Swap by swap: a minibinder for a Tateyamaria DUF5333 protein

The target was a DUF5333 domain-containing protein from Tateyamaria.

Target sequence: MRAMTMTMALILSLSAGAISAKPHLRDVPEVDGTLLAVGIADEIRKNCPAISARMVKALGVVRAVGARARALGYSDAEIDAYRKSDTEKARLRAQRDAYLAEAGATPGASDGYCRLGREEIEKGGQVGALLRMN

Starting binder: MSFDAEELRESMKNDIEEWLENLDPEELKKKMVENFDIDADEEGLTEEELVEKARALKEELEQ

Here is the predicted structure of the unmutated complex.
Amino acid sequence: MRAMTMTMALILSLSAGAISAKPHLRDVPEVDGTLLAVGIADEIRKNCPAISARMVKALGVVRAVGARARALGYSDAEIDAYRKSDTEKARLRAQRDAYLAEAGATPGASDGYCRLGREEIEKGGQVGALLRMN
Amino acid sequence: MSFDAEELRESMKNDIEEWLENLDPEELKKKMVENFDIDADEEGLTEEELVEKARALKEELEQ
């Protein structure tokens, strides 16, 4: 004899009305991904004599990222803390270096950097837009 | 690292300083085109005006 006991487990998913805090800037792709692209371009131009970075454009891109973060509701203090954070810089450097290594650009061998730089320019993505052939 | 504005500005400033100290005007002209899209020939700049433009840019970056 089975007693049919309907235990209504009230699974209160109390998404307890938390207005979700906005994500940290490291998790905003249009901010963090843009800074990564600037870092990749800067490393290419340092290691390939045949390629220059468009330095005024690069500065403008970094400033536009700050303006975009403000438009998304981040304070100047939050933006400044993110941009000056040694932890975030180390993370971005690691991501940059992984991208370069995957593409065959290694320290002391400009051939890999120059090949990647030409490929990026031809693609016309964020990295390539910051570069020019000399 | 040059992916924040302060580091990028410092890098740009140091490059211009080195060029002003070490390059002749034709070499400086080439660097200004390659790195800053400032073309003295297209703008009709004299050598002195190019040097002044490079100095002005360096000073702007010091802020």
């Amino acid at each position: 004899m089975r007693a049919m006991t309907m235990t209504m487990a009230l699974i209160l998913s109390l998404s307890a009305g938390a207005i979700s805090a906005k994500p940290h800037l490291r998790d905003v792709p249009e901010v963090d991904g843009t800074l990564l692209a600037v870092g990749i371009a800067d490393e290419i131009r340092k290691n390939c004599p045949a390629i220059s970075a468009r330095m005024v454009k690069a500065l403008g891109v970094v400033r536009a990222v700050g303006a975009r973060a403000r438009a998304l509701g981040y304070s100047d203090a939050e933006i400044d803390a993110y941009r000056k954070s040694d932890t975030e810089k180390a993370r971005l450097r690691a991501q940059r270096d992984a991208y370069l290594a995957e593409a065959g650009a290694t320290p002391g061998a400009s051939d890999g950097y120059c090949r990647l730089g030409r490929e990026e320019i031809e693609k016309g993505g964020q990295v390539g837009a910051l570069l020019r052939m000399n | 690292m040059s992916f924040d504005a302060e580091e990028l500005r410092e890098s740009m400033k140091n490059d211009i300083e080195e060029w002003l100290e070490n390059l002749d005007p034709e070499e400086l002209k080439k660097k200004m085109v390659e790195n800053f899209d400032i073309d003295a020939d297209e703008e009709g700049l004299t050598e002195e005006e190019l040097v002044e433009k490079a100095r002005a840019l360096k000073e702007e970056l010091e802020q």

All structures and shifts in affinity described here came from computation, not experiment.

Step 1. The binder received aspartate in place of Glu6, a first-helix residue with no lasting target contact. No change in affinity was expected, and the starting design remained the incumbent, the best so far. Asp6 also made no lasting contact, so shortening the acid probably mattered little.

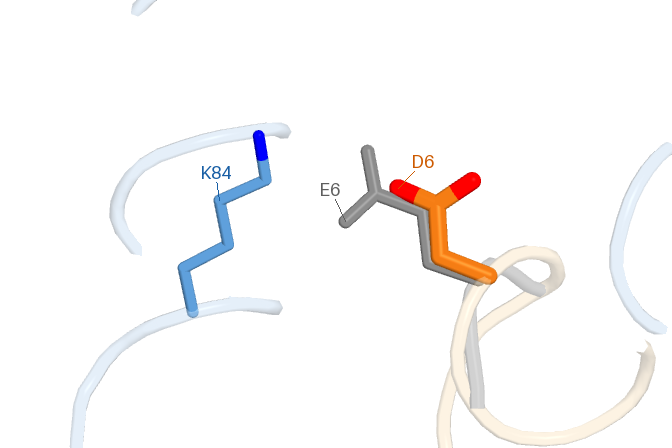
Aspartate in place of Glu6, with target Lys84; the old side chain is gray, the new one orange and the target blue. Each close-up shows one of several predicted models, with close polar atoms joined by dashes; the description keeps to bonds found in a majority of the models.

Step 2. Valine went in place of Ala5, which grazed target Leu59 and Val62, and serine in place of Asn35, whose backbone hydrogen-bonded to that of target Met55. Expected affinity held steady, and neither swap was kept. Val5 packed against target Val62 and Arg63. Ser35 added packing on Met55 and preserved the backbone bond, which needs no particular side chain.

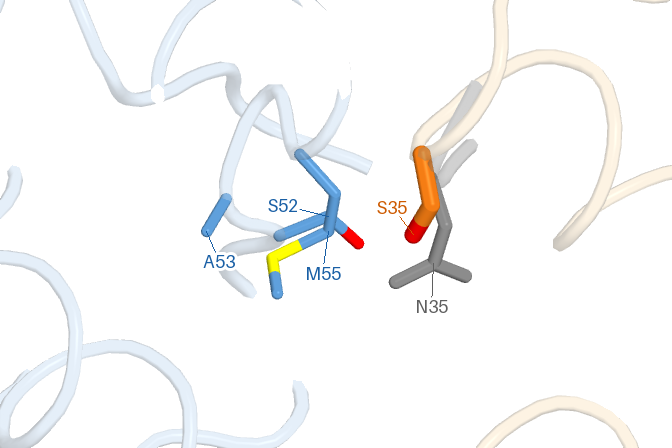
Serine in place of Asn35, with target Ser52, Ala53 and Met55.

Step 3. This step put isoleucine in place of Phe3, a loop residue resting on target Leu35, Gly39, Leu92 and Arg93, and serine in place of Arg9, which lay against target Leu59 near the like-charged Arg63. The pair was expected to leave affinity about the same, so the incumbent stayed. Ile3 retained only Leu35 and Leu92, while Ser9 scarcely reached the target. Relief of charge repulsion may have offset the lost packing.

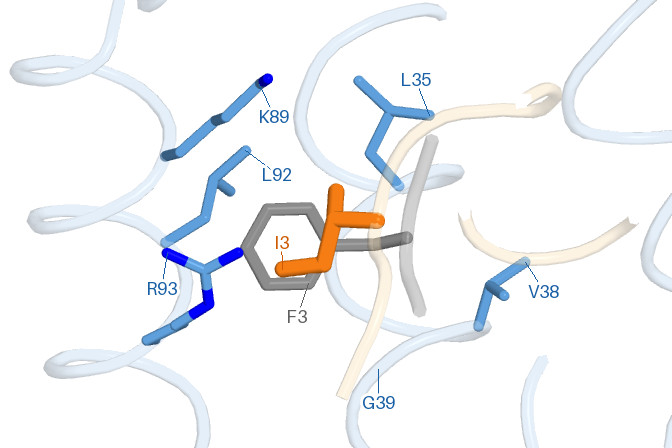
Isoleucine in place of Phe3, with target Leu35, Gly39, Leu92 and Arg93.

Step 4. Threonine was tried in place of Ser2, which hydrogen-bonded to target Asp42, with arginine in place of the unengaged Glu6. Again no shift in affinity was expected, and both were set aside. Thr2 kept a hydroxyl and the hydrogen bond, adding some packing on Asp42. Arg6 found no steady partner, which probably explains why reversing the charge was tolerated.

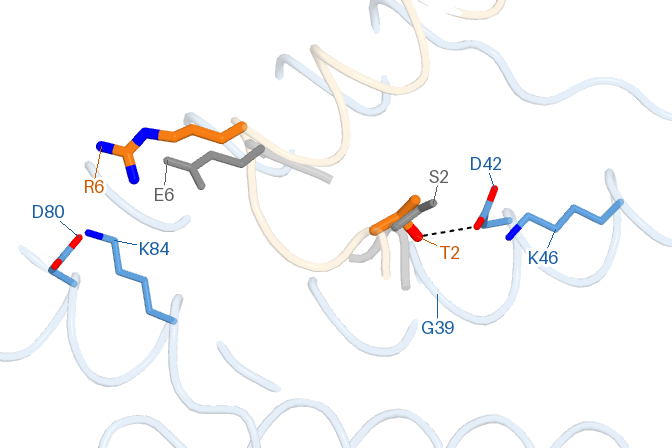
Threonine in place of Ser2 and arginine in place of Glu6, with target Asp42, Lys46, Asp80 and Lys84.

Step 5. The swaps were tryptophan in place of Ser11, which hydrogen-bonded to target Arg45, and glutamine in place of Phe36, which sat against target Met55 and Val56. Together they were expected to reduce affinity and were dropped. The variant could not be placed reliably on the target, so its contacts were unknown. Losing a hydrophobic ring or crowding position 11 could each have been responsible.

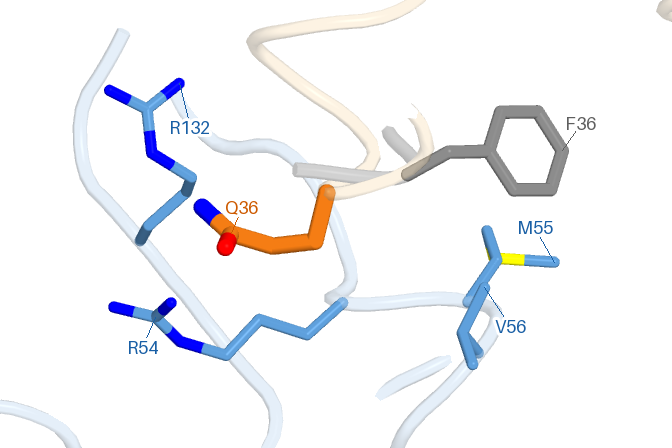
Glutamine in place of Phe36, laid onto the earlier design's pose, with target Met55, Val56 and Arg132.

Step 6. Lysine went in place of Arg9, beside target Leu59 and Arg63, and glutamine in place of Glu34, which leaned on target Asn134 from the second helix. This variant was expected to enhance affinity and became the incumbent. Both residues kept their predecessors' contacts, including the like-charge pairing with Arg63. Binder Met12 gained target Val56, and binder Phe3 lost target Arg93. These small shifts did not clearly explain the gain.

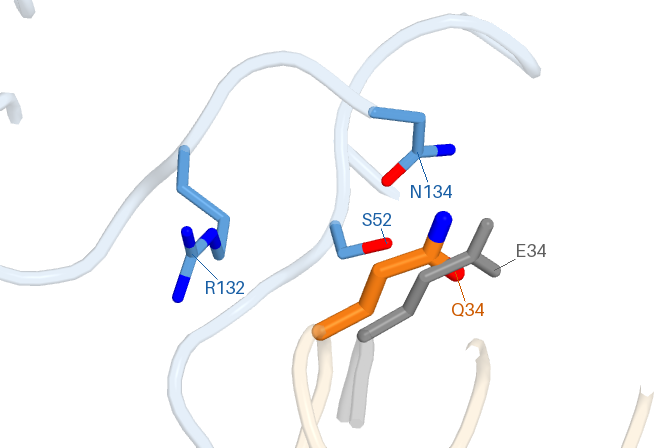
Glutamine in place of Glu34, with target Ser52, Arg132 and Asn134.

Step 7. Next came histidine in place of Phe3, now resting on target Gly39, and tyrosine in place of Glu6, still without a partner. A reduction in affinity was expected, and the incumbent stood. His3 lay against target Leu92, and Tyr6 made no steady contact. Binder Met1, Ser2 and Met12 lost their contacts with target Lys89, Asp42 and Val56, respectively. The more polar ring may have unsettled the loop, though the swaps were not tested separately.

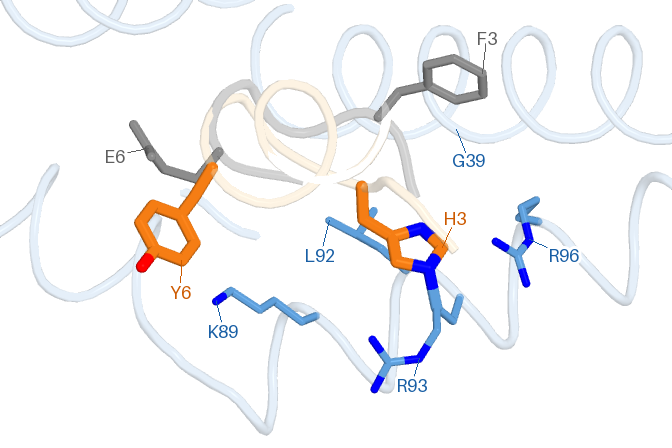
Histidine in place of Phe3 and tyrosine in place of Glu6, with the old binder laid onto the new pose beside target Gly39, Leu92 and Arg93.

Step 8. The only swap was isoleucine in place of Ser11, which in the incumbent merely brushed target Arg45 and Met55. It was expected to enhance affinity and was carried forward. Ile11 packed against Met55, although binder Met1 lost target Lys89. A hydrophobic side chain probably covered the methionine better than a small hydroxyl could.

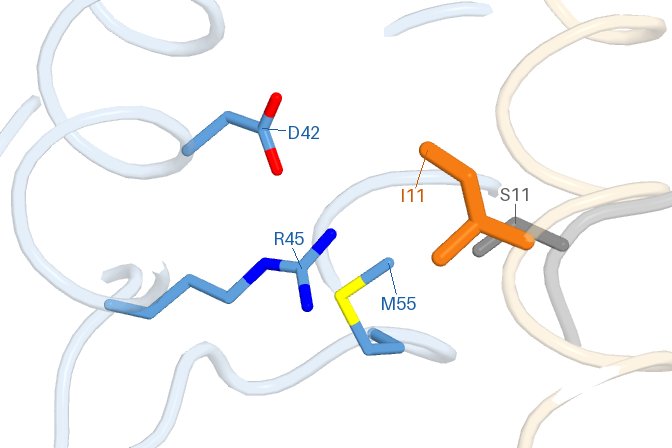
Isoleucine in place of Ser11, with target Asp42, Arg45 and Met55.

Step 9. Valine was put in place of Phe3, on target Gly39, and methionine in place of Asp15, which no longer held its original salt bridge to target Arg45. The combination was expected to enhance affinity greatly and took over as incumbent. Val3 only skimmed target Leu35, Gly39 and Val62, whereas Met15 packed on target Met55. Binder Val33 also gained a backbone hydrogen bond to target Arg132. Trading an idle charge for hydrophobic contact was a plausible cause, but neither swap could be credited alone.

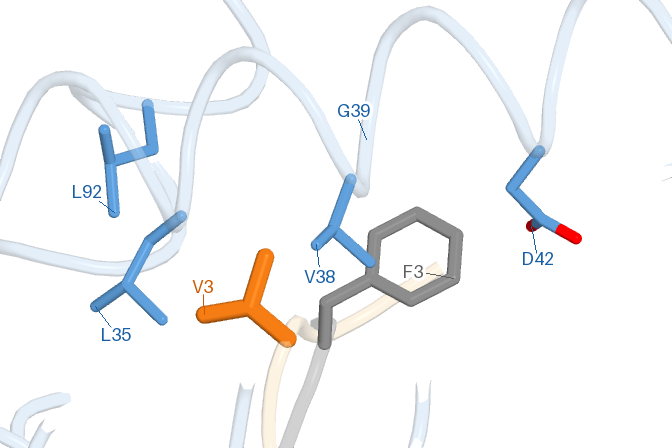
Valine in place of Phe3, with target Leu35, Val38 and Gly39.

Step 10. This variant had tyrosine in place of Val3, with its faint contacts around target Leu35, and asparagine in place of Gln34, which rested on target Asn134. Affinity was expected to stay level, and neither was retained. Tyr3 packed on target Leu35, Gly39, Leu92 and Arg93, and Asn34 added a hydrogen bond to Asn134. Binder Val33 lost its bond to target Arg132, perhaps cancelling those additions.

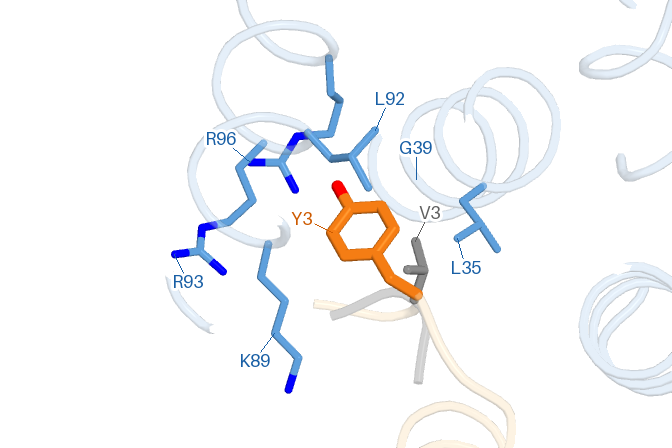
Tyrosine in place of Val3, with target Leu35, Gly39, Leu92 and Arg93.

Step 11. Phenylalanine went both in place of Asp4, which grazed target Val62 and Lys89, and in place of Leu8, seated on target Ala58, Leu59 and Val62. The swaps were expected to reduce affinity and were discarded. Phe4 reached target Leu35, Lys89 and Leu92. Phe8 kept Ala58 but traded Leu59 and Val62 for target Val38, Asp42 and Met55. Despite new contacts from binder Ser2 and Glu7, the rings may have forced a poorer fit.

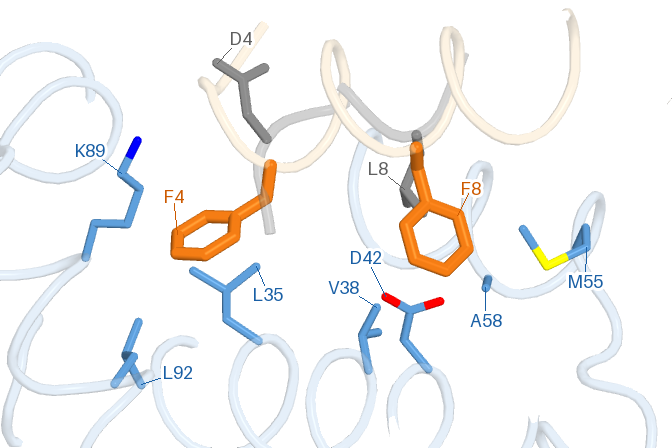
Phenylalanine in place of Leu8 and Asp4, with target Leu35, Val38, Met55, Ala58 and Leu92.

Step 12. Arginine returned in place of Lys9, near target Leu59 and Arg63, alongside tyrosine in place of Met12, which covered target Met55, Val56 and Leu59. A large reduction in affinity was expected, leaving the incumbent unchanged. Arg9 matched lysine's contacts, while Tyr12 exchanged Val56 for target Ala58. Binder Ala5, Met15 and Trp19 gained contacts, but binder Leu8 lost target Val62 and binder Ile11 lost Met55. The rigid ring probably disturbed the central packing, though undoing a swap from step 6 may also have contributed.

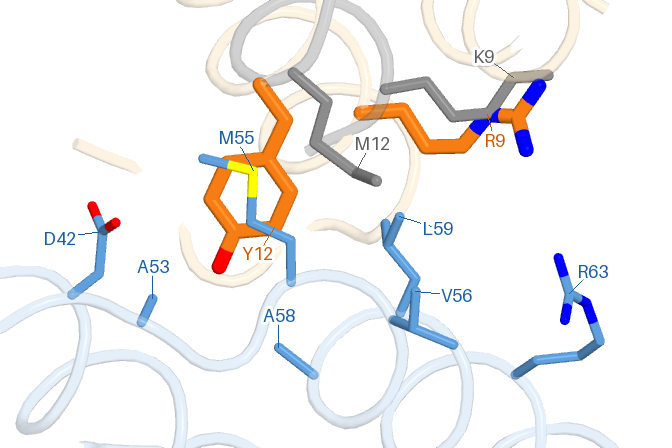
Tyrosine in place of Met12 and arginine in place of Lys9, with target Met55, Val56, Ala58, Leu59 and Arg63.

Step 13. Aspartate was tried in place of Val33 and tryptophan in place of Asn35, residues whose backbones bonded to target Arg132 and Met55, respectively. Expected affinity was essentially unchanged, so neither stayed. Both backbone bonds survived. Asp33 added a salt bridge to Arg132, and Trp35 spread over target Arg45, Ser52, Ala53 and Met55, hydrogen-bonding to Ser52. The cost of stripping water from polar groups may have absorbed any benefit.

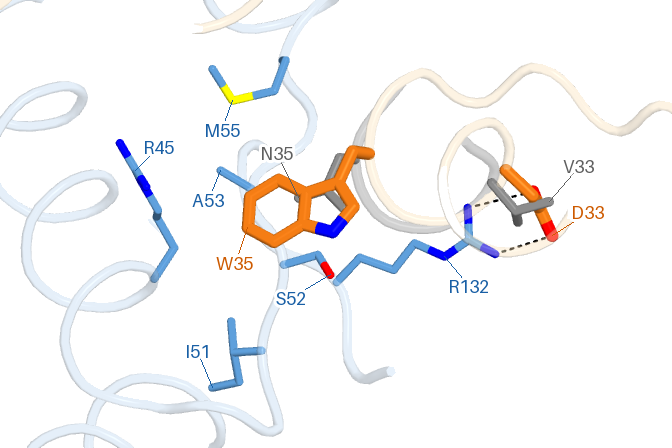
Tryptophan in place of Asn35 and aspartate in place of Val33, with target Arg45, Ser52, Met55 and Arg132.

Step 14. Arginine went in place of Met1, loosely touching target Asp42, Arg93 and Arg96, and threonine in place of Asn35, backbone-bonded to target Met55. These were expected to reduce affinity and were not kept. Arg1 brushed the same target arginines, and Thr35 kept the bond while packing on Met55. Binder Leu8 and Met15 gained contacts, but binder Phe36 lost Met55. That loss, or repulsion among the arginines, might account for the result.

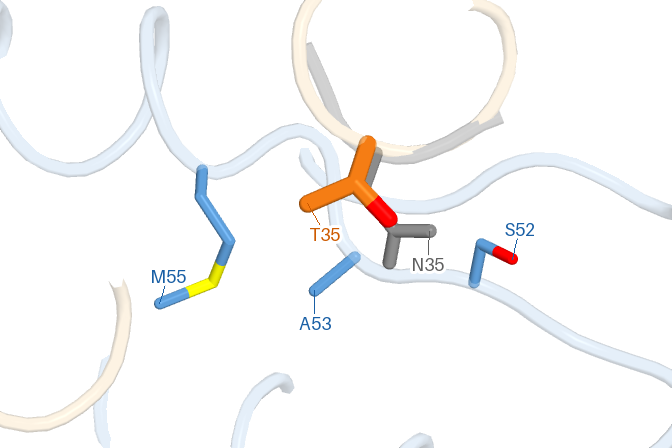
Threonine in place of Asn35, with target Ser52, Ala53 and Met55.

Step 15. The binder took tryptophan in place of Met15, on target Met55, and leucine in place of Gln34, on target Asn134. Enhanced affinity was expected, making this the new incumbent. Both contacts persisted, while Trp15 extended to target Arg45 and Leu34 to target Arg132. Arginine's hydrocarbon stem and flat tip can support nonpolar packing, so either swap or both may have helped.

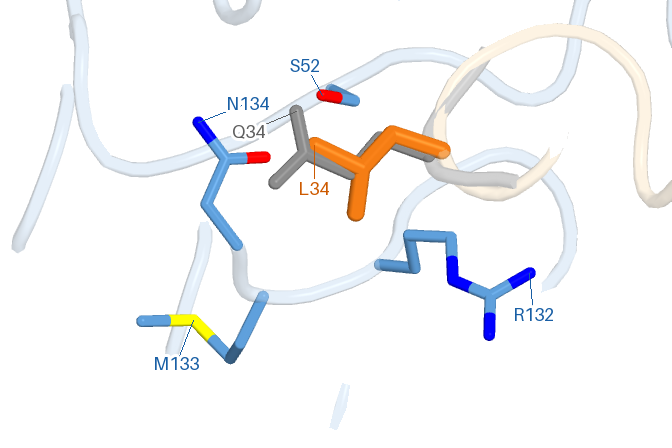
Leucine in place of Gln34, with target Arg132, Met133 and Asn134.

Step 16. Tyrosine was put in place of Val3, now against target Val38, and alanine in place of Trp19, which had no steady target contact. The pair was expected to reduce affinity sharply and was rejected. Tyr3 packed on target Leu35, Gly39 and Leu92, and Ala19 made no steady contact. Binder Ile11 lost target Met55, and binder Trp15 lost target Arg45. Since Tyr3 had been tolerated in step 10, the likelier cause was removing Trp19, which may have braced the binder's own helices.

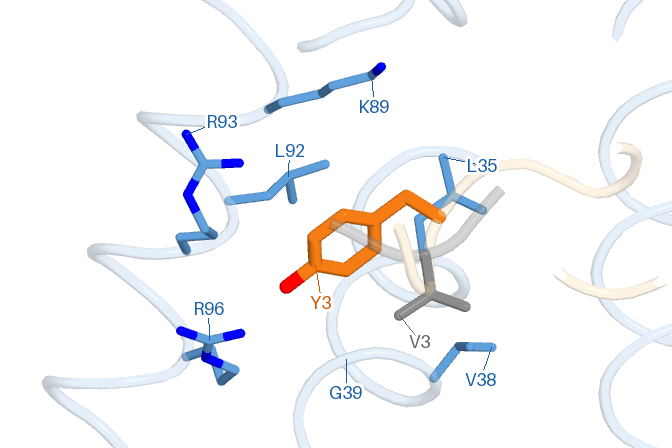
Tyrosine in place of Val3, with target Leu35, Val38, Gly39 and Leu92.

The best design came from step 15 and carried Val3, Lys9, Ile11, Trp15 and Leu34. It had a confidently modelled interface and was expected to enhance affinity greatly over the start.

Final binder: MSVDAEELKEIMKNWIEEWLENLDPEELKKKMVLNFDIDADEEGLTEEELVEKARALKEELEQ

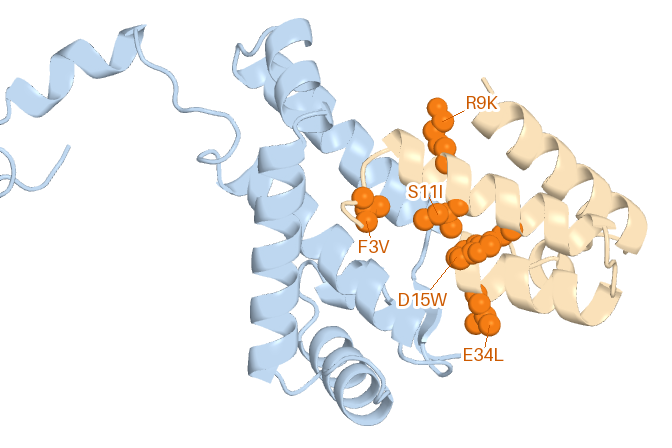
The final complex, with the target pale blue, the binder pale orange and side chains that differ from the start as orange spheres.

For this target, the predictions favored hydrophobic coverage of its Met55 and the neighboring Val56, Ala58, Leu59 and Val62. The binder supplied this through aliphatic Leu8 and Ile11, flexible Met12 and aromatic Trp15 and Phe36. They also favored nonpolar packing against target arginines, with Trp15 on Arg45 and Leu34 on Arg132. Backbone hydrogen bonds from binder positions 33 and 35 and a salt bridge from binder Asp37 to target Arg132 completed that side of the interface. A small valine sufficed at binder position 3, and lysine was tolerated at 9.

The predictions argued against variants with aromatic rings at binder positions 8, 11 or 12, histidine at 3, arginine at 1, or the loss of Phe36 or Trp19, although each of these came paired with another swap. Extra contacts alone often brought no expected gain, and a residue that did not touch the target was not necessarily dispensable.